# Redesigning a three-helix minibinder against MraZ, swap by swap

The target is MraZ from Algiphilus, a transcriptional repressor of the division and cell wall gene cluster. The structures and outcomes below are all computed by a structure prediction model, and no experiment has checked them.

Target sequence: MFTGEHPLNVDDKGRLAVPARFRQQLADSHGLQLYITIVTLDDNPRLEIYPAPVFRDIAEQIQQMEDRDLAEALKLGFVGRAVETEIDRQGRIVLPPLLRRDAGIGNRAMLVGQITRFDVWDQPAYEATRVGADQLANALKQIRR

The binder is a 63-residue minibinder with three helices.

Starting design: MTKKRGFEILEKLREEFRKAGGSDRFDKIIDKAMEILKKMNDNSEIIKIFMSIVYGELLRLKQ

Predicted starting complex, target first:
């Protein structure tokens, strides 16, 4: 089970160190093979990193959909963007350059556990989103009802 | 992501684009997306993926 917020640096080769607890959990259950893809649900895109068995299950569900045109669109837009990688002997992964660019991830990343996967955000963008939401919530508290 | 939340997001996007001077093209994409979502199984991962693709289409129209 992947949990928590983990600020990390991305080195000059586009690599980041996967937290030791995440590496242990992967080695004990899913193995060290991963798929990395991009998700854009607002103006803040992120990378989603899946253990290979978890990703393959999602891909199989897409393949089994009755709506063949929808299944094909999901394959192109999600599976087709995915890059297979693995954690190296030093506990690092390489963020694929095009996915990193499209997710806007600079030298400072935020790795966020999401139970069955983990996500990678640009840390300044992640922090700015949380501050903006907090500021709005505080402004709403200032309004008399 | 549930189907209910997916519909709520699509309605919010419609409202935001209409306020920004939205086009027939945006409305047609949102209508089609709602039609597809209505027929989908309530599978949260698949719905999230679908919504990400729809959002990407809408972003491309803004360019």

In the starting model, helix 3 of the binder lay across two kinds of surface. One side met target strands: S52 sat against V39, with its side chain hydrogen-bonded to the backbone of T40, while K48 paired with E48 and Y55 covered T40, L41 and D42. The other side met target helices: I46 touched M65, I49 touched F78, F50 touched L70, and I53 sat on L74 and G77. I36 in helix 2 and M40 in the following loop added contacts to L70. Charge was mixed, with acidic D42, D43, E48, D67 and D69 on the target, but also basic R117.

Each step below starts from the best design so far.

## Step 1: S52V

S52 is in the middle of binder helix 3, against target V39 and hydrogen-bonded through its side chain to the backbone of T40. The swap put a branched, greasy side chain there.

It is predicted to be strongly deleterious, so S52 stayed. The model no longer placed the binder with confidence, leaving no new contacts to read. A likely reason is that valine cannot make serine's side-chain hydrogen bond.

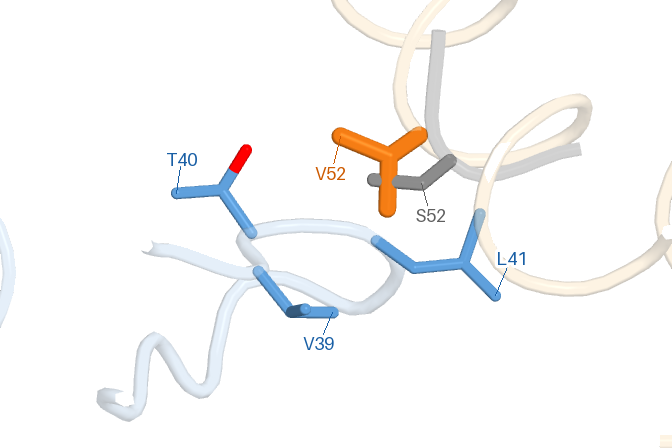
S52V in close-up, with the old side chain in gray, the new one in orange and target residues V39, T40 and L41 in blue. Each close-up shows one of several predicted models, with close polar atoms joined by dashes; the description keeps to bonds found in a majority of the models.

## Step 2: K12R + K48R + I49L + I53V

K12, in helix 1, had no steady contact with the target. The other three sit in helix 3: K48 paired with target E48, hydrogen-bonded to Y50 and lay near the like charge of R117; I49 touched F78; I53 touched L74 and G77.

Together the swaps are predicted to be strongly beneficial, and all four were carried forward. R12 now paired with target D42. R48 kept its salt bridge to E48 and lay against L41, though the bond to Y50 was gone. L49 still met F78, and V53 reached A73 as well as L74 and G77. Elsewhere, K32 gained a salt bridge with D69, while M1 and N43 lost their contacts. The added charge pairing may have helped, but the step cannot say which swap mattered.

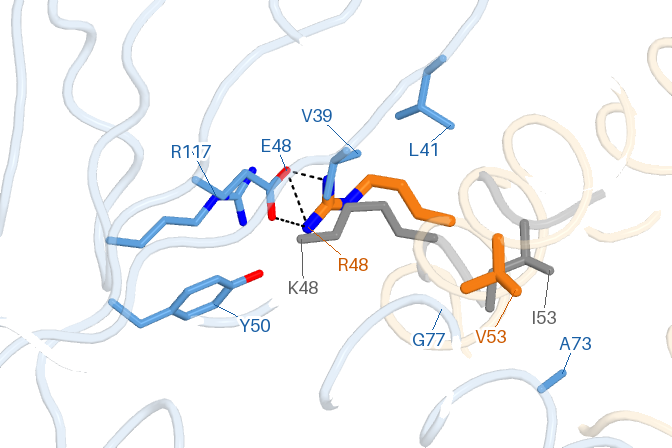
K48R and I53V in close-up, with target residues V39, L41, E48, Y50, A73, G77 and R117.

## Step 3: F50Y

F50, in helix 3, lay against target L70 and A73. Tyrosine keeps the aromatic ring and adds a hydroxyl.

The swap is predicted to be beneficial, and Y50 joined the best design so far. It touched the same two residues, so the contacts don't explain the gain. Perhaps the hydroxyl suits a spot partly open to water.

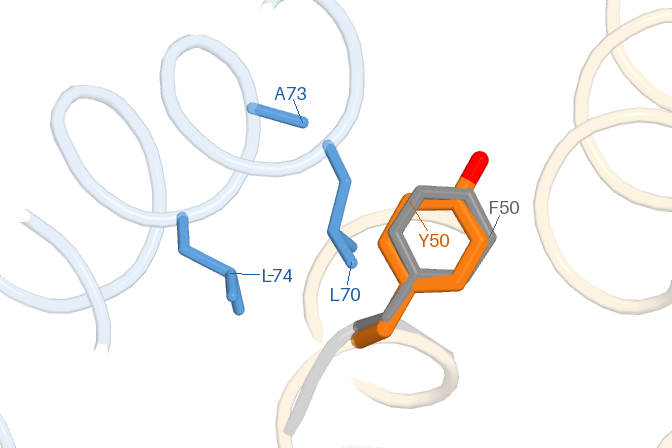
F50Y in close-up, with target residues L70, A73 and L74.

## Step 4: I36T + K39L + R48K + Y55K

This step changed two residues in helix 2 and two in helix 3. I36 lay on target D69 and L70, and K39 paired with D67. R48 touched L41 and paired with E48, close to R117. Y55 covered T40 and D43, with a hydrogen bond to D43.

The model expects the set to be strongly deleterious, and none of it was kept. Confidence in the binding pose was lost, so the new side chains can't be read. The set removed greasy, aromatic and charged contacts at once, which may be why it failed, but no single swap can be blamed.

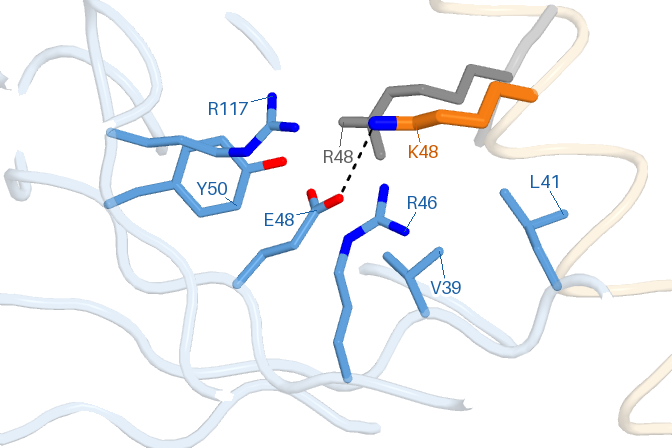
R48K in close-up, with target residues V39, L41, R46, E48, Y50 and R117.

## Step 5: R25E

R25, in helix 2, had no steady contact with the target. The swap reversed its charge.

It is predicted to be neutral, and R25 was retained. E25 made no steady contact either, which probably explains why even a charge reversal mattered so little.

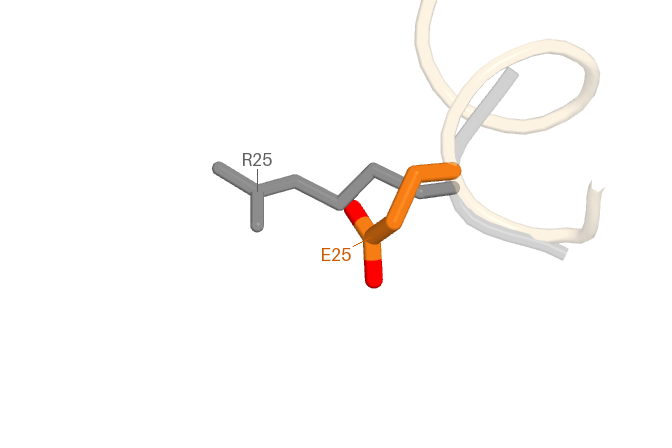
R25E in close-up, where no target residue is close enough to be drawn.

## Step 6: D42L

Binder D42, not to be confused with target D42, is in the loop before helix 3. It had no steady contact with the target, and the swap made it greasy.

The prediction is deleterious, so the aspartate stayed. L42 found no steady contact either. One plausible reason is that a loop residue facing water is better off charged than greasy.

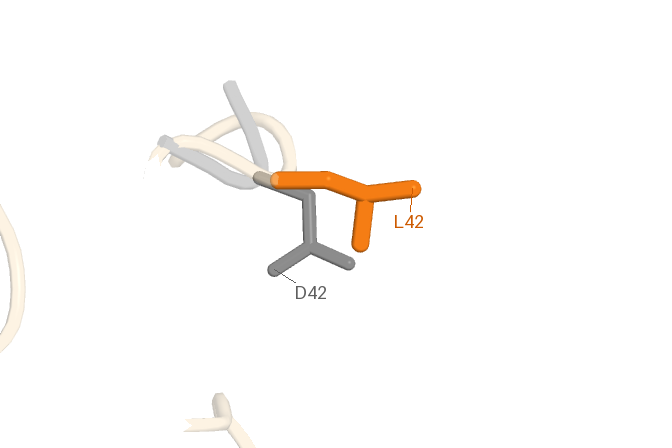
D42L in close-up, where no target residue is close enough to be drawn.

## Step 7: D42L + M51V

The same loop swap was now joined by M51V in helix 3. M51 only grazed target L41.

The pair is predicted to be deleterious and was dropped. This time L42 did reach target L70, and V51 sat more firmly on L41. N43 also gained a hydrogen bond to Q61, and R48 one to Y50. Against that, R12 lost its salt bridge with target D42, I36 its contact with D69, and Y55 its packing on D43. Those losses may have outweighed the new greasy contacts.

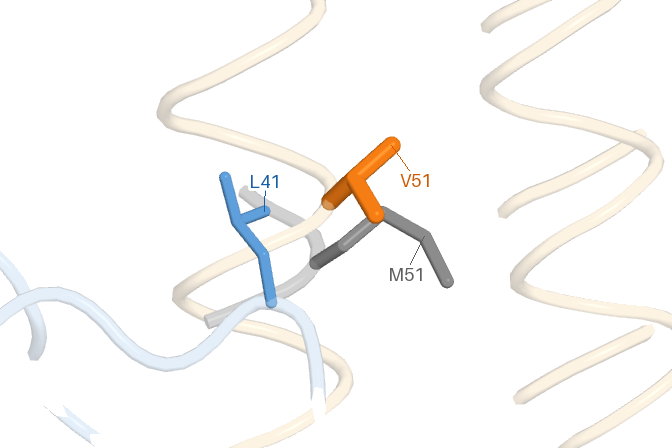
M51V in close-up, with target residue L41.

## Step 8: I46F

I46, near the start of helix 3, lay against target M65. Phenylalanine is larger and aromatic.

The swap comes out as neutral, and I46 was kept. F46 touched I58, Q61 and I62 as well as M65, yet the wider reach brought no predicted gain. The contacts alone don't say what offset it.

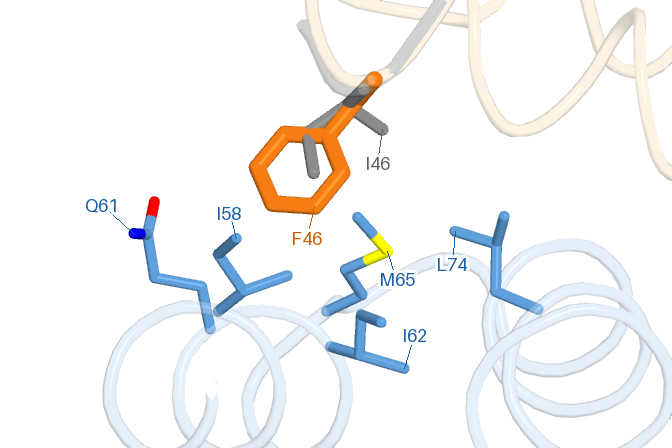
I46F in close-up, with target residues I58, Q61, I62, M65 and L74.

## Step 9: I9S + L13M

Both residues are in helix 1, and neither had a steady contact with the target. One swap replaced a greasy side chain with a small polar one; the other exchanged one greasy side chain for another.

The pair is predicted to be beneficial, and both swaps were carried forward. S9 and M13 still touched nothing on the target. The only change at the interface was E16 coming near the like charge of target D43, which doesn't explain a gain. The benefit may lie within the binder itself, and the two swaps were not separated.

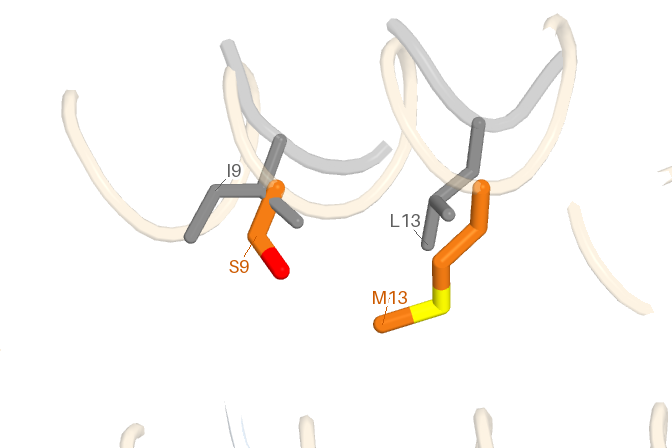
I9S and L13M in close-up, where no target residue is close enough to be drawn.

## Step 10: E45K + Y55F

Both positions are in helix 3. E45 paired with target R117 but sat near the like charge of E48. Y55 lay on T40 and D43 and hydrogen-bonded to D43.

Together they are predicted to be deleterious, so neither was kept. K45 had no steady contact, while F55 still covered T40 and D43 but without the hydrogen bond. The loss of two polar links is a reasonable explanation, though the step doesn't show which counted.

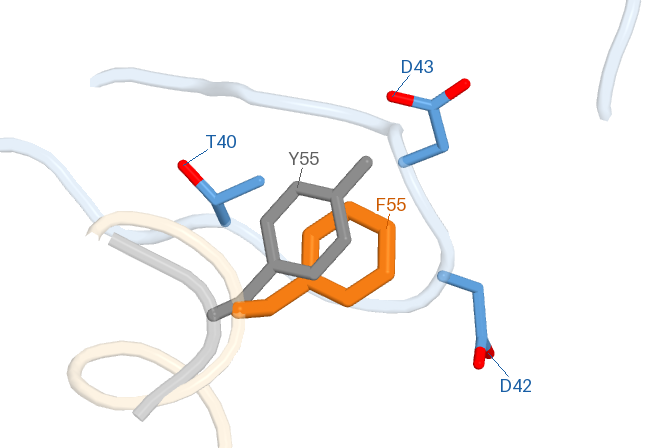
Y55F in close-up, with target residues T40, D42 and D43.

## Step 11: M51V

Here M51V was tried alone. M51, in helix 3, made only a glancing contact with target L41.

It is predicted to be neutral, and methionine stayed. V51 grazed L41 in the same way, so little seems to depend on which of these two greasy side chains is present.

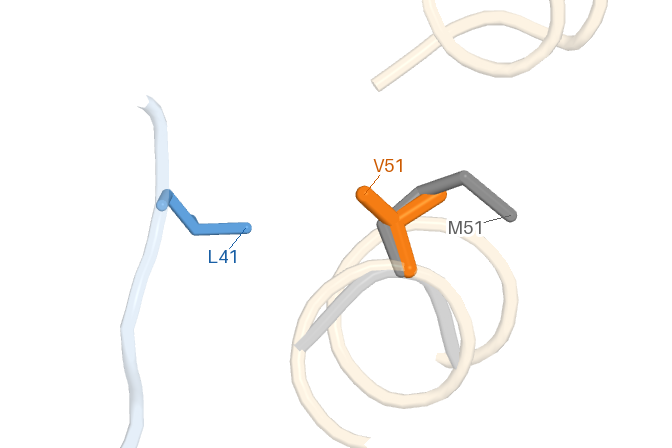
M51V in close-up, with target residue L41.

## Step 12: K3R

K3, near the start of helix 1, had no steady contact with the target. The swap kept its positive charge.

The model sees no real difference, a neutral result, and K3 remained. R3 was equally free of target contacts, as might be expected when like replaces like away from the interface.

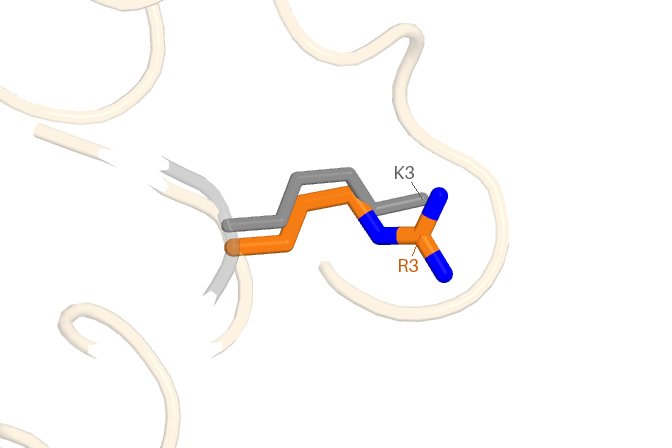
K3R in close-up, where no target residue is close enough to be drawn.

## Step 13: E45N + I46L + S52Y + V53L

All four residues are in helix 3. E45 paired with target R117 near E48, I46 lay on M65, S52 touched V39 and hydrogen-bonded to the backbone of T40, and V53 sat on A73, L74 and G77.

The set is predicted to be strongly deleterious and was rejected. The model lost its confident placement, so there are no new contacts to compare. Tyrosine is much bulkier than serine, and crowding at position 52 is a fair suspicion, but this step doesn't isolate it.

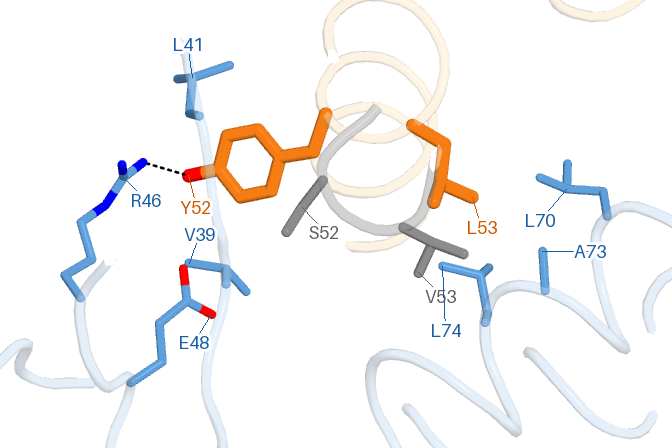
S52Y and V53L in close-up, with target residues V39, L41, R46, E48, L70, A73 and L74.

## Step 14: E45N

This was one swap from the previous set, tested alone. E45 had both its salt bridge with target R117 and its uneasy closeness to E48.

The prediction is neutral, and E45 was kept. N45 only brushed I58, while S52 gained contact with T40. Losing an attraction and a repulsion together may have roughly cancelled out. It also suggests that E45N alone doesn't account for the failure of the larger set.

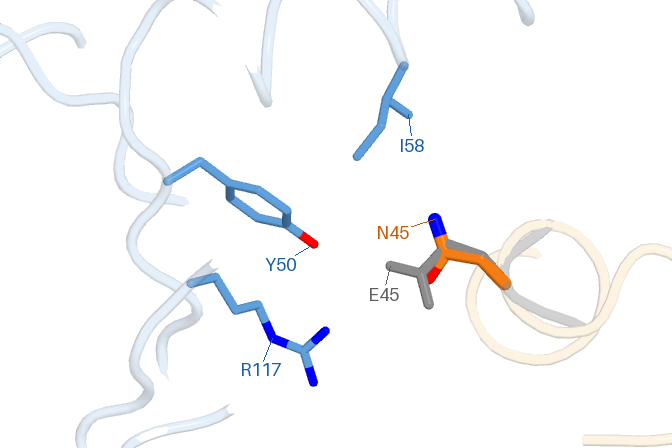
E45N in close-up, with target residues Y50, I58 and R117.

## Step 15: I36K + D42L

I36, in helix 2, lay on target L70. Binder D42, in the loop, had no steady target contact.

The pair is predicted to be strongly deleterious, and the best design so far was unchanged. K36 formed salt bridges with D67 and D69, and L42 lightly touched M65 and L70. However, I36's contact with L70 was gone, as was R12's salt bridge with target D42. D42L alone had fared less badly, so I36K probably added harm, perhaps because charge pairing didn't make up for the lost greasy contact.

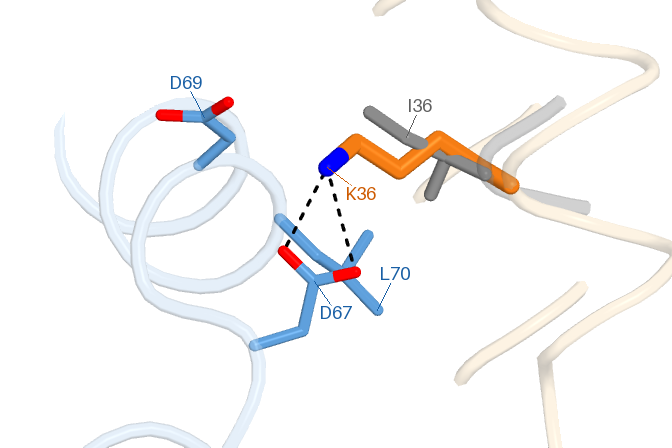
I36K in close-up, with target residues D67, D69 and L70.

## Step 16: E16K

E16, in helix 1, sat near the like charge of target D43. Lysine reverses that charge.

It is predicted to be neutral, so E16 stayed. K16 did form a salt bridge with D43, but turning a repulsion into an attraction gave no predicted gain. A salt bridge exposed to water often adds little, which may be the case here.

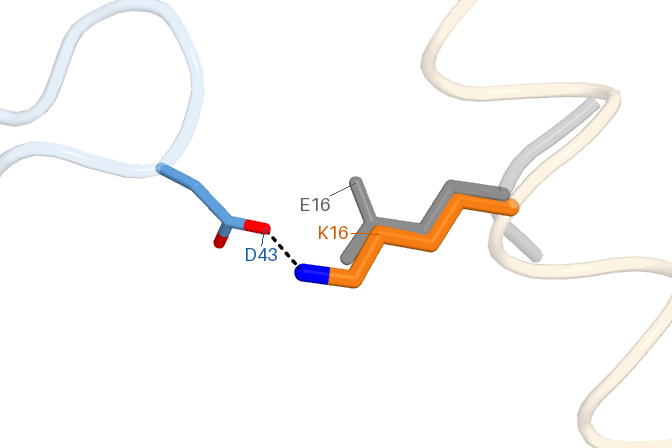
E16K in close-up, with target residue D43.

## The overall best design

The best design overall is the one from step 9. It carries K12R, K48R, I49L, I53V, F50Y, I9S and L13M, and is predicted to be strongly beneficial relative to the start.

Final design: MTKKRGFESLERMREEFRKAGGSDRFDKIIDKAMEILKKMNDNSEIIRLYMSVVYGELLRLKQ

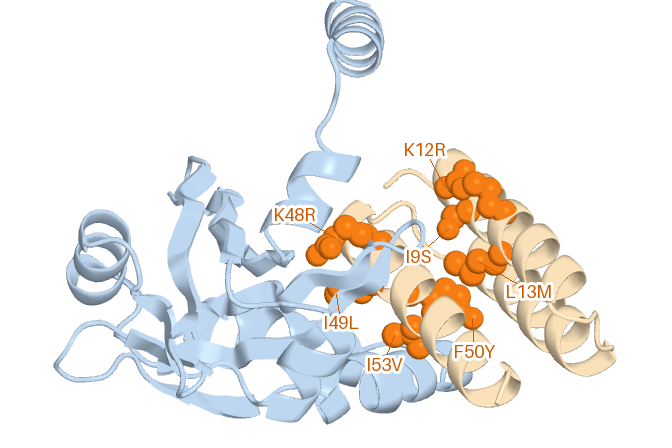
The whole final complex, with the target in pale blue, the binder in pale orange and the side chains that differ from the start as orange spheres.

## What this target wants from a binder

The predictions favor a binder whose third helix carries most of the interface. Position 52 has the clearest demand: a small side chain that can hydrogen-bond to the backbone of target T40. Valine failed there alone, and tyrosine failed as part of a set.

Around target L70, A73, L74, G77 and F78, greasy or aromatic side chains fit: I36, L49, Y50 and V53. Tyrosine was favored over phenylalanine at 50. Lysine at 36 looks like a poor choice despite its new salt bridges, though it was only tested beside D42L. Position 46, against M65, accepted either isoleucine or phenylalanine.

Near the acidic patches, R12, K32 and R48 supply matching positive charge, although the value of each was never isolated. Y55 is best left as tyrosine, with some doubt, since its replacements were only tried in company. Positions 45 and 16 tolerated a change of charge or polarity, so a new salt bridge is no guarantee of a gain.

What to avoid is leucine at loop position 42 of the binder, which did poorly alone and in both pairs. Away from the interface, most swaps made little difference, but I9S + L13M shows that residues without target contacts can still matter.